# Reading an antibody interface on an ABM domain

The binder covers a surface of helices and neighboring loops on an ABM domain-containing protein from Actinomycetota. It is an antibody Fv, made of heavy-chain (HC) and light-chain (LC) variable domains. All structures here are models, and every binding outcome is predicted from them, not measured.

Target: MHAVVARSTINDFERGRQYLREKGIPSISQAPGFVAAQWVRLDEKTGTSMLTFESEEAANAAAEMLRTNPPAGDAVTINSIEVGEVVERV

Starting design: VH: QVHLVQSGSELKKPGASVKVSCKASGYNYTIYNVKWVRQAPGQGLEWMGWINEFIGKTAYAQGFTGRFVFSLDTSVDTAFLEISSLKTEDTGIYYCATRVVDVDKLDEDGSPYEDVWGRGTLVTVSS VL: QSVLTQPPSASGTPGQSVNISCSGSSSKFGKYVVYWYQQLPGTAPKLLIYREKPADSGVPDRFSGSKSDTSASLAISGLRSEDEADYYCATLDLKTLKQLFGGGTKLTVL

Co-folded model of the target and the binder:
């Protein structure tokens, strides 16, 4: 099991949350091997997310798509996308 | 409520082609993922493969890598299965399926996911 | 994994419990994601179990799944006449992201 970890700048939280709810979640949840996700607001302008997938190959495919087609226009700017092994979860 | 509406029954002769459609409706977001399943008369389910436009990939099960083509037009949320050079062994019911999120359930406890199947399209291939 | 083996039939009486098995030929079976589908007569399949848990809140808690390194099992407790259906296991190969169905089990409730 592997996760896509993103760090982002939140330029417009309400527009970003609405996009996530109406487009982002329905889209990423259709990615092959998708398991679960969390989008976290660290402060007013800073967000992070963890998107969990069944395998490294599934996580890498989703990460490549997100790097190529960044979401949300200018409401949220993705600063980095990394893929790592999920060591533990409950 | 999300629905997958499949095109009607087809009667074809060996060597012909058929194109089955699968239109998704009842939601306000784009469908990127469609799976296809065949069921021959009196037989079990057979996974044909999937198309996923979120990652821009298509996968075909062994035995479906030649005459079978999946496509997905995300502008009208319609998936297609095209079968060329039809054989009598292609006779069966063809299902499309997807997994969607019910956005109205995002504020509720429990799973917001729904597994959705079309009713199936009967394709009969006979001389 | 090229074949998933299920018993072709199973039976029970109302209130009884039954198990339907699904075994693979690969030693890597335990690393695959396992699905269970129900197909009522004349209808499209419905997903019941995903990763050994009910697929959604609409699935009665009398349906449960388990998995080992070589096999999976669907357990149905408190059988009801409405449970009479065909049941299919399926796997997802985590490397290729390709899927495979078992041959199916016809459950009769007597």
């Amino acid at each position: 099991m592997h996760a896509v970890v993103a760090r982002s700048t939140i330029n417009d939280f309400e527009r970003g949350r609405q996009y996530l709810r109406e487009k982002g979640i329905p889209s990423i949840s259709q990615a092959p091997g998708f398991v679960a996700a969390q989008w976290v607001r660290l402060d007013e302008k800073t967000g992070t997310s963890m998107l969990t997938f069944e395998s490294e190959e599934a996580a890498n495919a989703a990460a490549e798509m997100l790097r190529t087609n960044p979401p949300a226009g200018d409401a949220v700017t993705i600063n980095s996308i990394e893929v790592g092994e999920v060591v533990e979860r409950v | 409520q999300v629905h997958l509406v499949q095109s009607g029954s087809e009667l074809k002769k060996p060597g012909a082609s058929v194109k089955v459609s699968c239109k998704a409706s009842g939601y306000n977001y784009t469908i990127y993922n469609v799976k296809w399943v065949r069921q021959a008369p009196g037989q079990g389910l057979e996974w044909m493969g999937w198309i996923n436009e979120f990652i821009g990939k298509t996968a075909y099960a062994q035995g479906f890598t030649g005459r079978f083509v999946f496509s997905l037009d995300t502008s009208v949320d319609t998936a297609f299965l095209e079968i060329s050079s039809l054989k009598t062994e292609d006779t069966g019911i063809y299902y499309c399926a997807t997994r969607v999120v019910d956005v109205d359930k995002l504020d509720e406890d429990g799973s917001p996911y729904e597994d959705v199947w079309g009713r199936g399209t009967l394709v009969t291939v006979s001389s | 994994q090229s074949v998933l083996t299920q018993p072709p039939s199973a039976s029970g009486t109302p209130g009884q419990s039954v198990n339907i098995s699904c075994s693979g030929s690969s030693s890597k079976f335990g690393k695959y994601v396992v699905y269970w589908y129900q197909q009522l007569p004349g209808t499209a399949p419905k997903l019941l179990i995903y990763r050994e848990k009910p697929a959604d809140s609409g699935v009665p808690d009398r349906f449960s799944g388990s998995k080992s390194d070589t096999s999976a099992s669907l357990a149905i407790s408190g059988l009801r006449s409405e449970d009479e259906a065909d049941y299919y296991c399926a796997t997802l190969d985590l490397k290729t992201l390709k899927q495979l169905f078992g041959g199916g089990t016809k459950l009769t409730v007597l």

Numbering runs sequentially along each chain, not by an antibody scheme. Binder residues carry HC or LC, and all others belong to the target. Each trial modifies the running best, initially the starting design, and is compared with it.

## The HC loops and the helical face

Problem 1. What follows from D to Q at HC position 107, in CDR-H3?

Solution. Predicted affinity increases, and this becomes the running best. HC D107 forms a salt bridge with R21, whereas neutral glutamine makes no lasting contact. Elsewhere, HC Y29 reaches E22, and HC N33 and HC V100 add contacts with Q30, while CDR-H3 loses some packing against R21 and I25. The rearrangement may outweigh the lost charge pair.

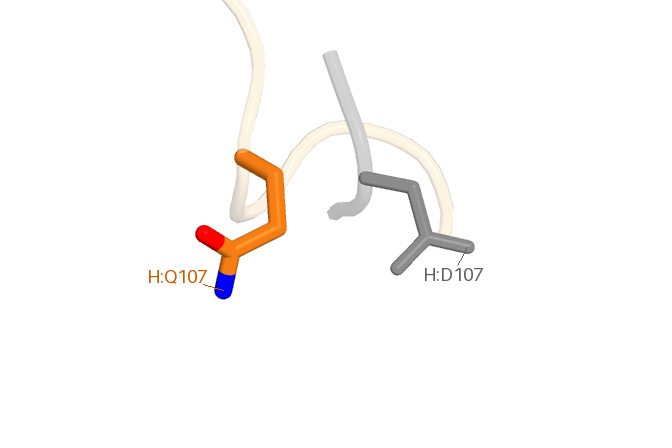
D to Q at HC position 107, old side chain gray and new orange, with no target residue (blue in later close-ups) near enough to draw. The close-ups each come from a single predicted structure, whose polar contacts are dashed; some don't hold up in repeat predictions, and the text doesn't count them.

Problem 2. What is the effect of T to S at HC position 30, I to L at 55 and G to N at 56, with K to L at LC position 98?

Solution. The modelled interaction gets weaker. HC S30 keeps the backbone hydrogen bond to Q30, HC L55 still meets P32, and the other two sites stay off the target. The hydrogen bond from HC N33 added in trial 1 disappears, but no single substitution can be blamed.

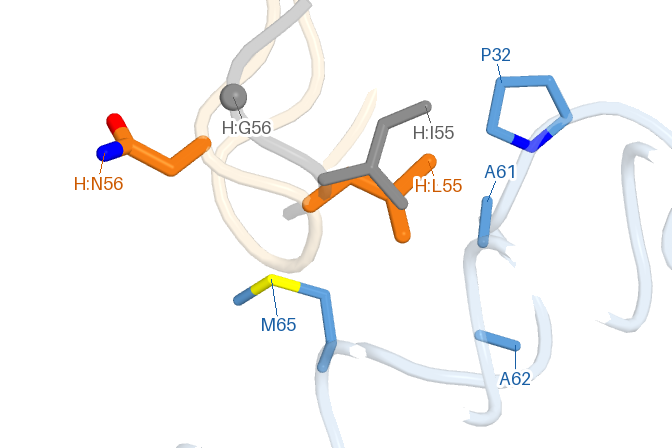
HC L55 and HC N56 with target P32, A61, A62 and M65.

Problem 3. How does V to L at HC position 100, in CDR-H3, fare?

Solution. Predicted affinity is essentially unchanged, so valine stays. Both aliphatic side chains rest against Q30, and the extra carbon finds no new partner.

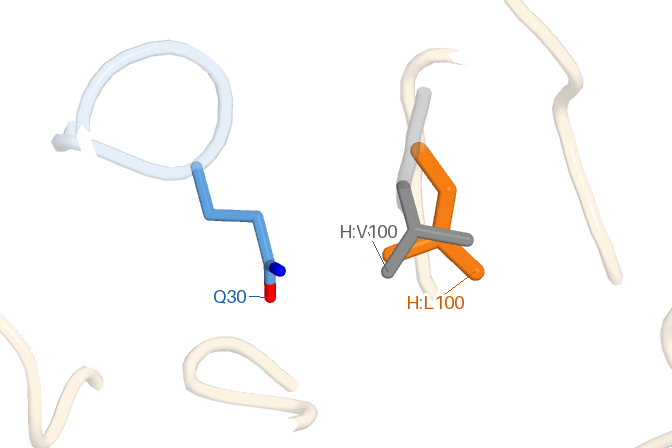
V to L at HC position 100, beside target Q30.

Problem 4. Take Y to F at HC position 32, N to G at 33 and V to I at 101, plus Y to P at LC framework position 50. What happens?

Solution. The set is predicted to weaken binding. HC F32 shifts its ring from Q30 toward K23 and P26, and HC G33 has no side chain to hydrogen-bond with Q30. HC I101 adds I25, while LC P50 loses a faint contact with E54. A looser hold on Q30 is one plausible cause.

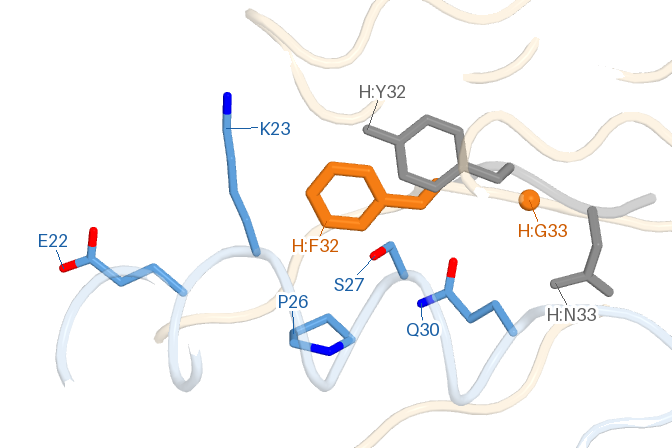
HC F32 and HC G33 with target K23, P26, S27 and Q30.

Problem 5. What about Y to W at HC position 29 and I to L at 55, with L to P at LC position 92 and L to F at 94?

Solution. Predicted affinity decreases sharply. HC Y29 lies against E22 and P26, but the bulkier tryptophan only grazes P26. LC F94 spreads onto G33 yet loses the backbone hydrogen bond to S55. LC P92 drops a marginal contact with E54, and HC L55 keeps P32. The larger rings may fit poorly, though neither is tested alone.

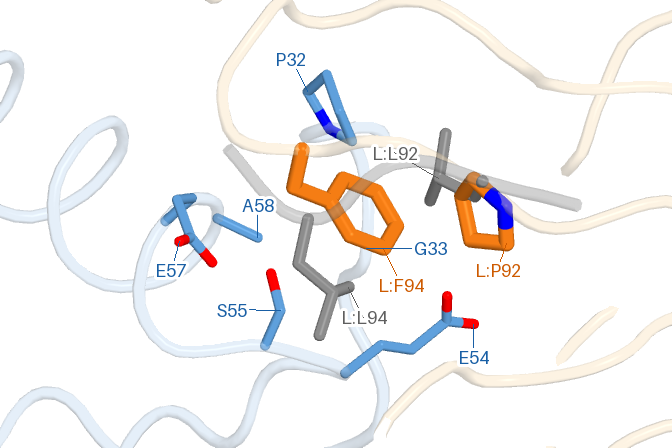
LC F94 and LC P92 with target G33, E54 and S55.

Problem 6. What does Y to F at HC position 32, in CDR-H1, do by itself?

Solution. It weakens the modelled interaction. The ring still covers S27 and Q30 and the backbone hydrogen bond survives, but HC V100 loses Q30. The tyrosine hydroxyl seems to matter, although its own contacts do not show why.

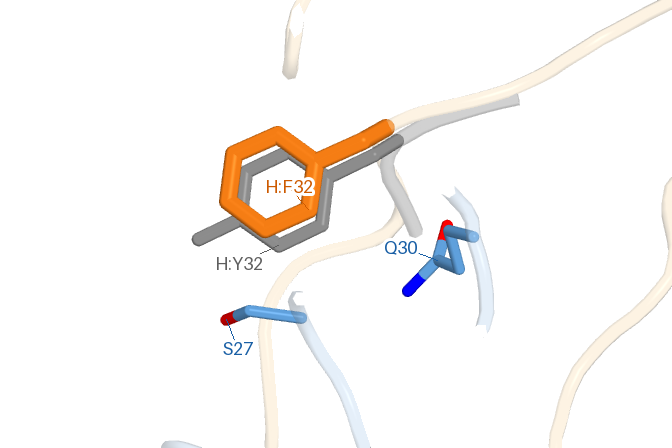
Y to F at HC position 32, beside target S27 and Q30.

## CDR-H3 and the LC contact at E54

Problem 7. What results from T to S at HC position 30, V to I at 103 and E to L at 114, with L to V at LC position 94?

Solution. The combination is predicted to strengthen binding and becomes the running best. HC I103 extends its packing from P26 to I25, giving up a backbone hydrogen bond to R21, and HC D104 loses its salt bridge to R21. HC S30 and LC V94 preserve their backbone bonds to Q30 and S55, while HC position 114 stays off the target. Better nonpolar coverage may contribute, but the credit is shared.

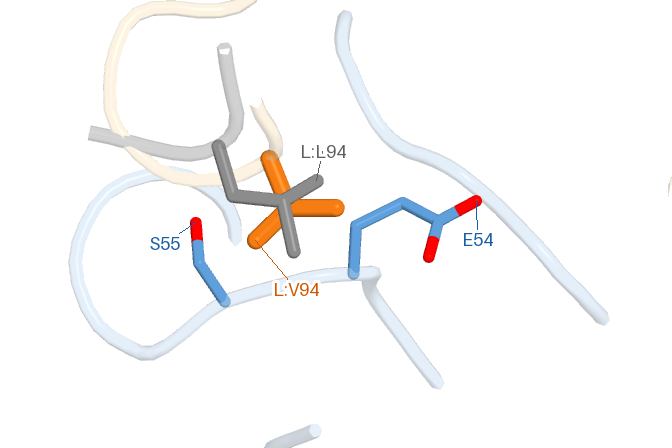
L to V at LC position 94, beside target E54 and S55.

Problem 8. How does the design respond to N to K at HC position 52, R to Y at 99 and L to Y at 106?

Solution. Predicted affinity decreases steeply, and the model cannot place the binder reliably. In the running best, HC N52 hydrogen-bonds to the Q30 backbone and touches P32, HC R99 skims Q30, and HC L106 meets I25. Long, charged lysine may be unable to reproduce asparagine's short link, but the cause is unresolved.

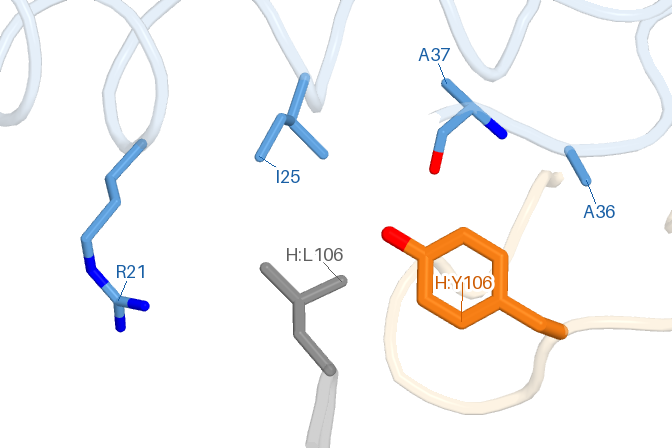
L to Y at HC position 106, overlaid on the earlier pose with target R21, I25, A36 and A37.

## CDR-H1 and its neighbors around Q30

Problem 9. What does Y to D at HC position 32 do?

Solution. The modelled interaction gets much weaker, with no trustworthy bound arrangement. Tyrosine lays a broad ring over S27 and Q30. Short, charged aspartate probably cannot cover that surface and is costly to bury.

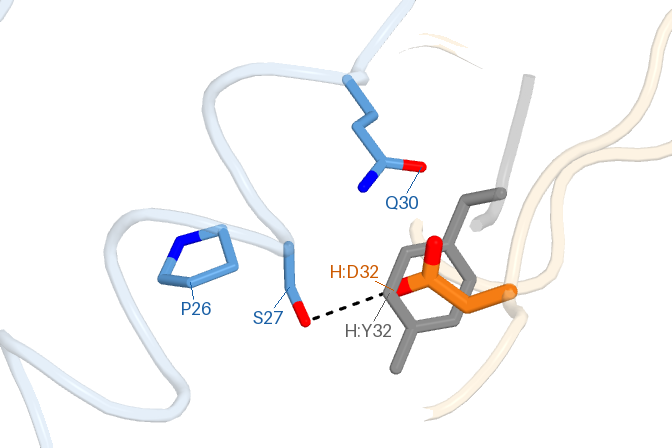
Y to D at HC position 32, with target P26, S27 and Q30.

Problem 10. And Y to E at HC position 32, F to I at 54 and R to H at 99?

Solution. Binding is predicted to weaken greatly, and the pose is uncertain. Besides the ring over Q30, the design gives up HC F54, which spans S27, I28, A31 and M65, and the peripheral HC R99. Losing both aromatics is a likely explanation.

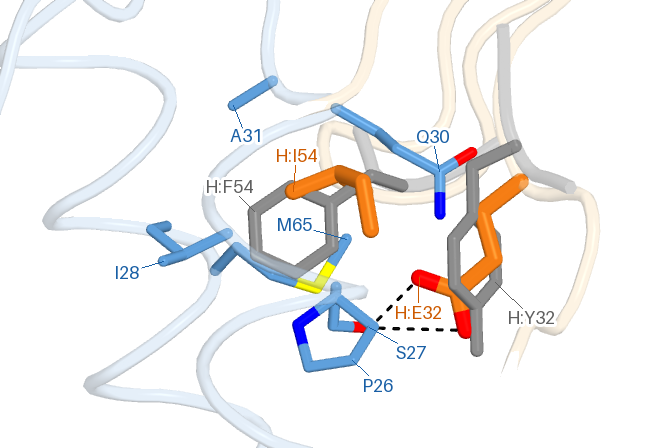
HC I54 and HC E32 with target S27, I28, Q30, A31 and M65.

Problem 11. What comes of I to L at HC position 31, Y to F at 32, I to F at 55 and I to L at 103?

Solution. Predicted affinity decreases markedly, leaving no dependable pose. The original isoleucines lie near Q30 (HC 31), against P32 and A61 (HC 55), and against I25 and P26 (HC 103). Their replacements stay nonpolar, so altered shape may add to the cost of HC F32 seen in trial 6.

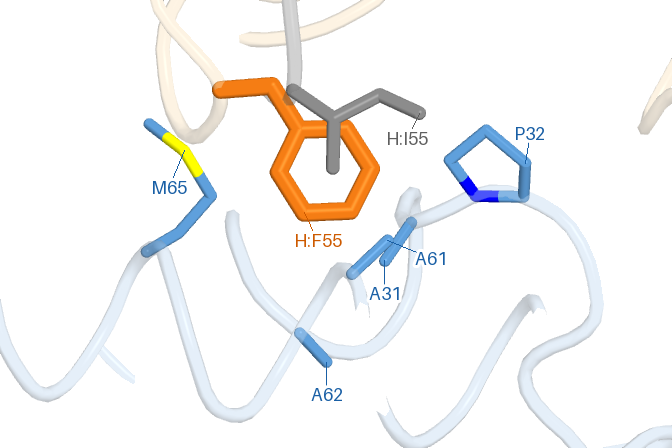
I to F at HC position 55, with target A31, P32, A61 and M65.

Problem 12. What follows from Y to N at HC position 32, N to R at 33 and F to K at 54?

Solution. A far weaker modelled interaction results, again without a credible placement. Both rings go, as does the HC N33 amide that bonds to Q30. Two long cations probably suit this uncharged patch poorly.

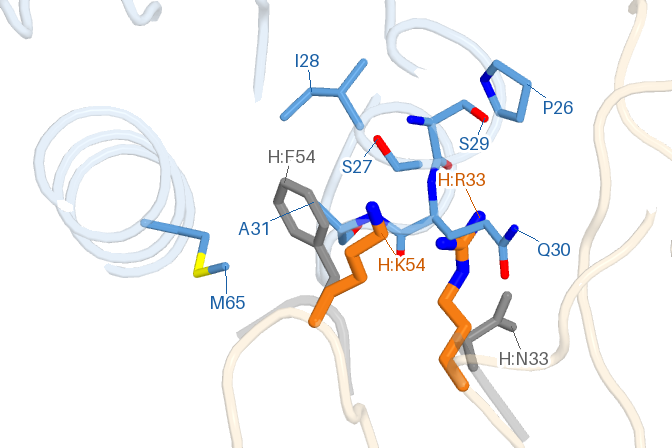
HC K54 and HC R33, overlaid on the earlier pose with target I28, Q30, A31 and M65.

Problem 13. How does Y to L at HC position 29 fare?

Solution. Predicted affinity decreases. Leucine still touches E22 and P26, and HC V101 even gains I25, so the contacts do not explain the drop. Tyrosine's flat ring may simply fit against the proline better.

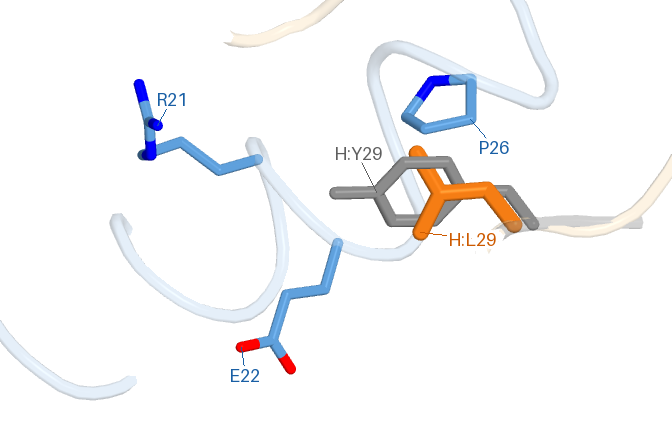
Y to L at HC position 29, with target R21, E22 and P26.

## CDR-H2 and the patch from P32 to L66

Problem 14. What happens with I to L at HC position 55, P to K at LC position 54 and Q to E at LC position 99?

Solution. The modelled interaction gets stronger, giving a new running best. HC L55 adds A31 to P32 and A61, HC F54 gains A62, and HC Y32 gains P26. HC N33 trades a hydrogen bond for packing against Q30. Neither LC site contacts the target. Leucine also appears in trials 2 and 5, so any benefit may depend on its company.

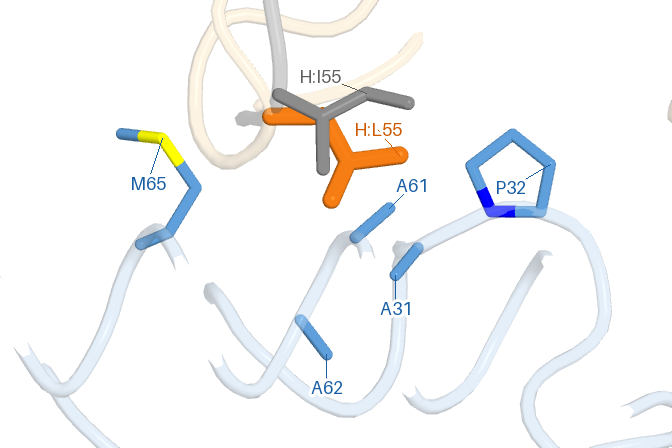
I to L at HC position 55, with target A31, P32, A61, A62 and M65.

Problem 15. What about F to L at HC position 54, V to L at 100 and V to R at 101, with V to I at LC position 94?

Solution. These are predicted to weaken binding severely. HC L54 retains S27, A31 and M65 but no longer reaches I28, A62 or L66. HC R101 leaves I25 for S29 and a hydrogen bond to the V35 backbone. The other two keep their contacts. Lost nonpolar packing probably outweighs the new bond.

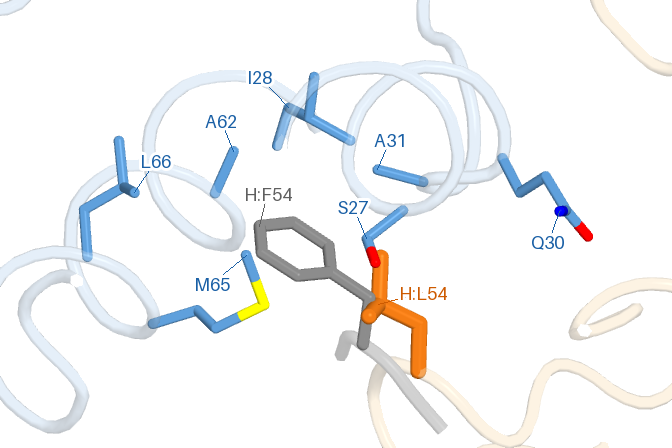
F to L at HC position 54, with target I28, A31, A62, M65 and L66.

Problem 16. What is the effect of W to F at HC position 50 and V to I at 101, with K to Y at LC position 95?

Solution. Predicted affinity decreases. HC F50 still meets P32, but HC I101 moves from I25 to S29. LC Y95 only brushes S55 and E57, whereas lysine rests against acidic E57. HC F54 also loses A31, A62 and L66, suggesting a less snug fit.

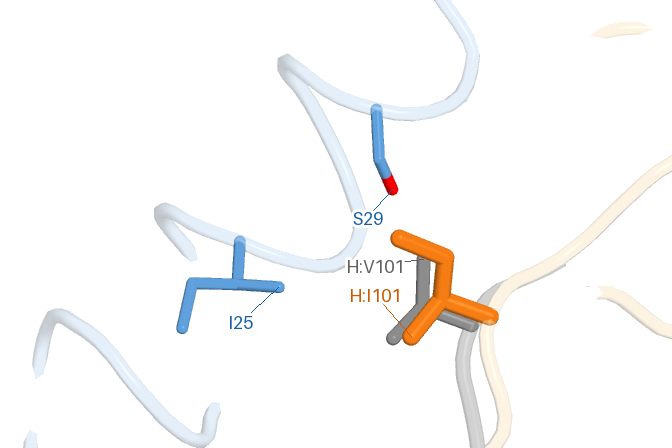
V to I at HC position 101, with target I25 and S29.

## The whole interface

The best design overall comes from trial 14 and carries the substitutions of trials 1, 7 and 14. Its predicted affinity is far higher than the starting design's, with moderate confidence in the modelled interface.

Final design: VH: QVHLVQSGSELKKPGASVKVSCKASGYNYSIYNVKWVRQAPGQGLEWMGWINEFLGKTAYAQGFTGRFVFSLDTSVDTAFLEISSLKTEDTGIYYCATRVVDIDKLQEDGSPYLDVWGRGTLVTVSS VL: QSVLTQPPSASGTPGQSVNISCSGSSSKFGKYVVYWYQQLPGTAPKLLIYREKKADSGVPDRFSGSKSDTSASLAISGLRSEDEADYYCATLDVKTLKELFGGGTKLTVL

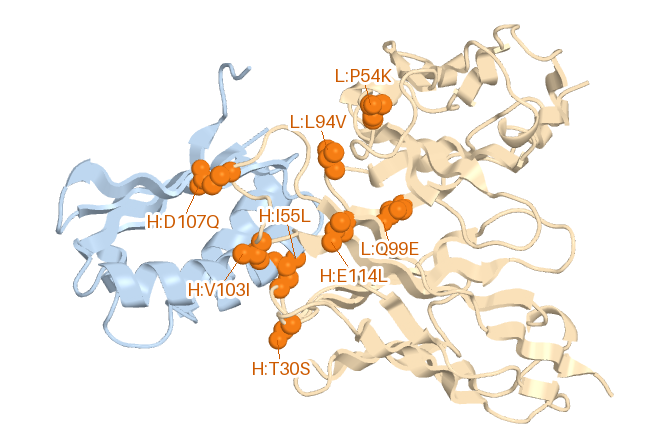
The final complex, target pale blue and binder pale orange, with side chains that differ from the start as orange spheres.

The predictions favor a binder that surrounds Q30, with backbone hydrogen bonds from HC positions 30, 32 and 33 and compact asparagines at HC 33 and 52. Tyrosine is preferred at HC 29, over E22 and P26, and at HC 32, over S27 and Q30.

Although tested only in combinations, phenylalanine at HC 54 appears to suit the patch of I28, A31, A62, M65 and L66, with HC W50 and HC L55 covering P32. Aliphatic residues at HC 101, 103 and 106 cover I25. On the other chain, LC R51 pairs with E54, and LC V94 holds the backbone bond to S55.

The models argue against shrinking the central aromatics, putting charge in their place, or adding bulk on the assumption that it adds useful contact. Salt bridges to R21 appear dispensable.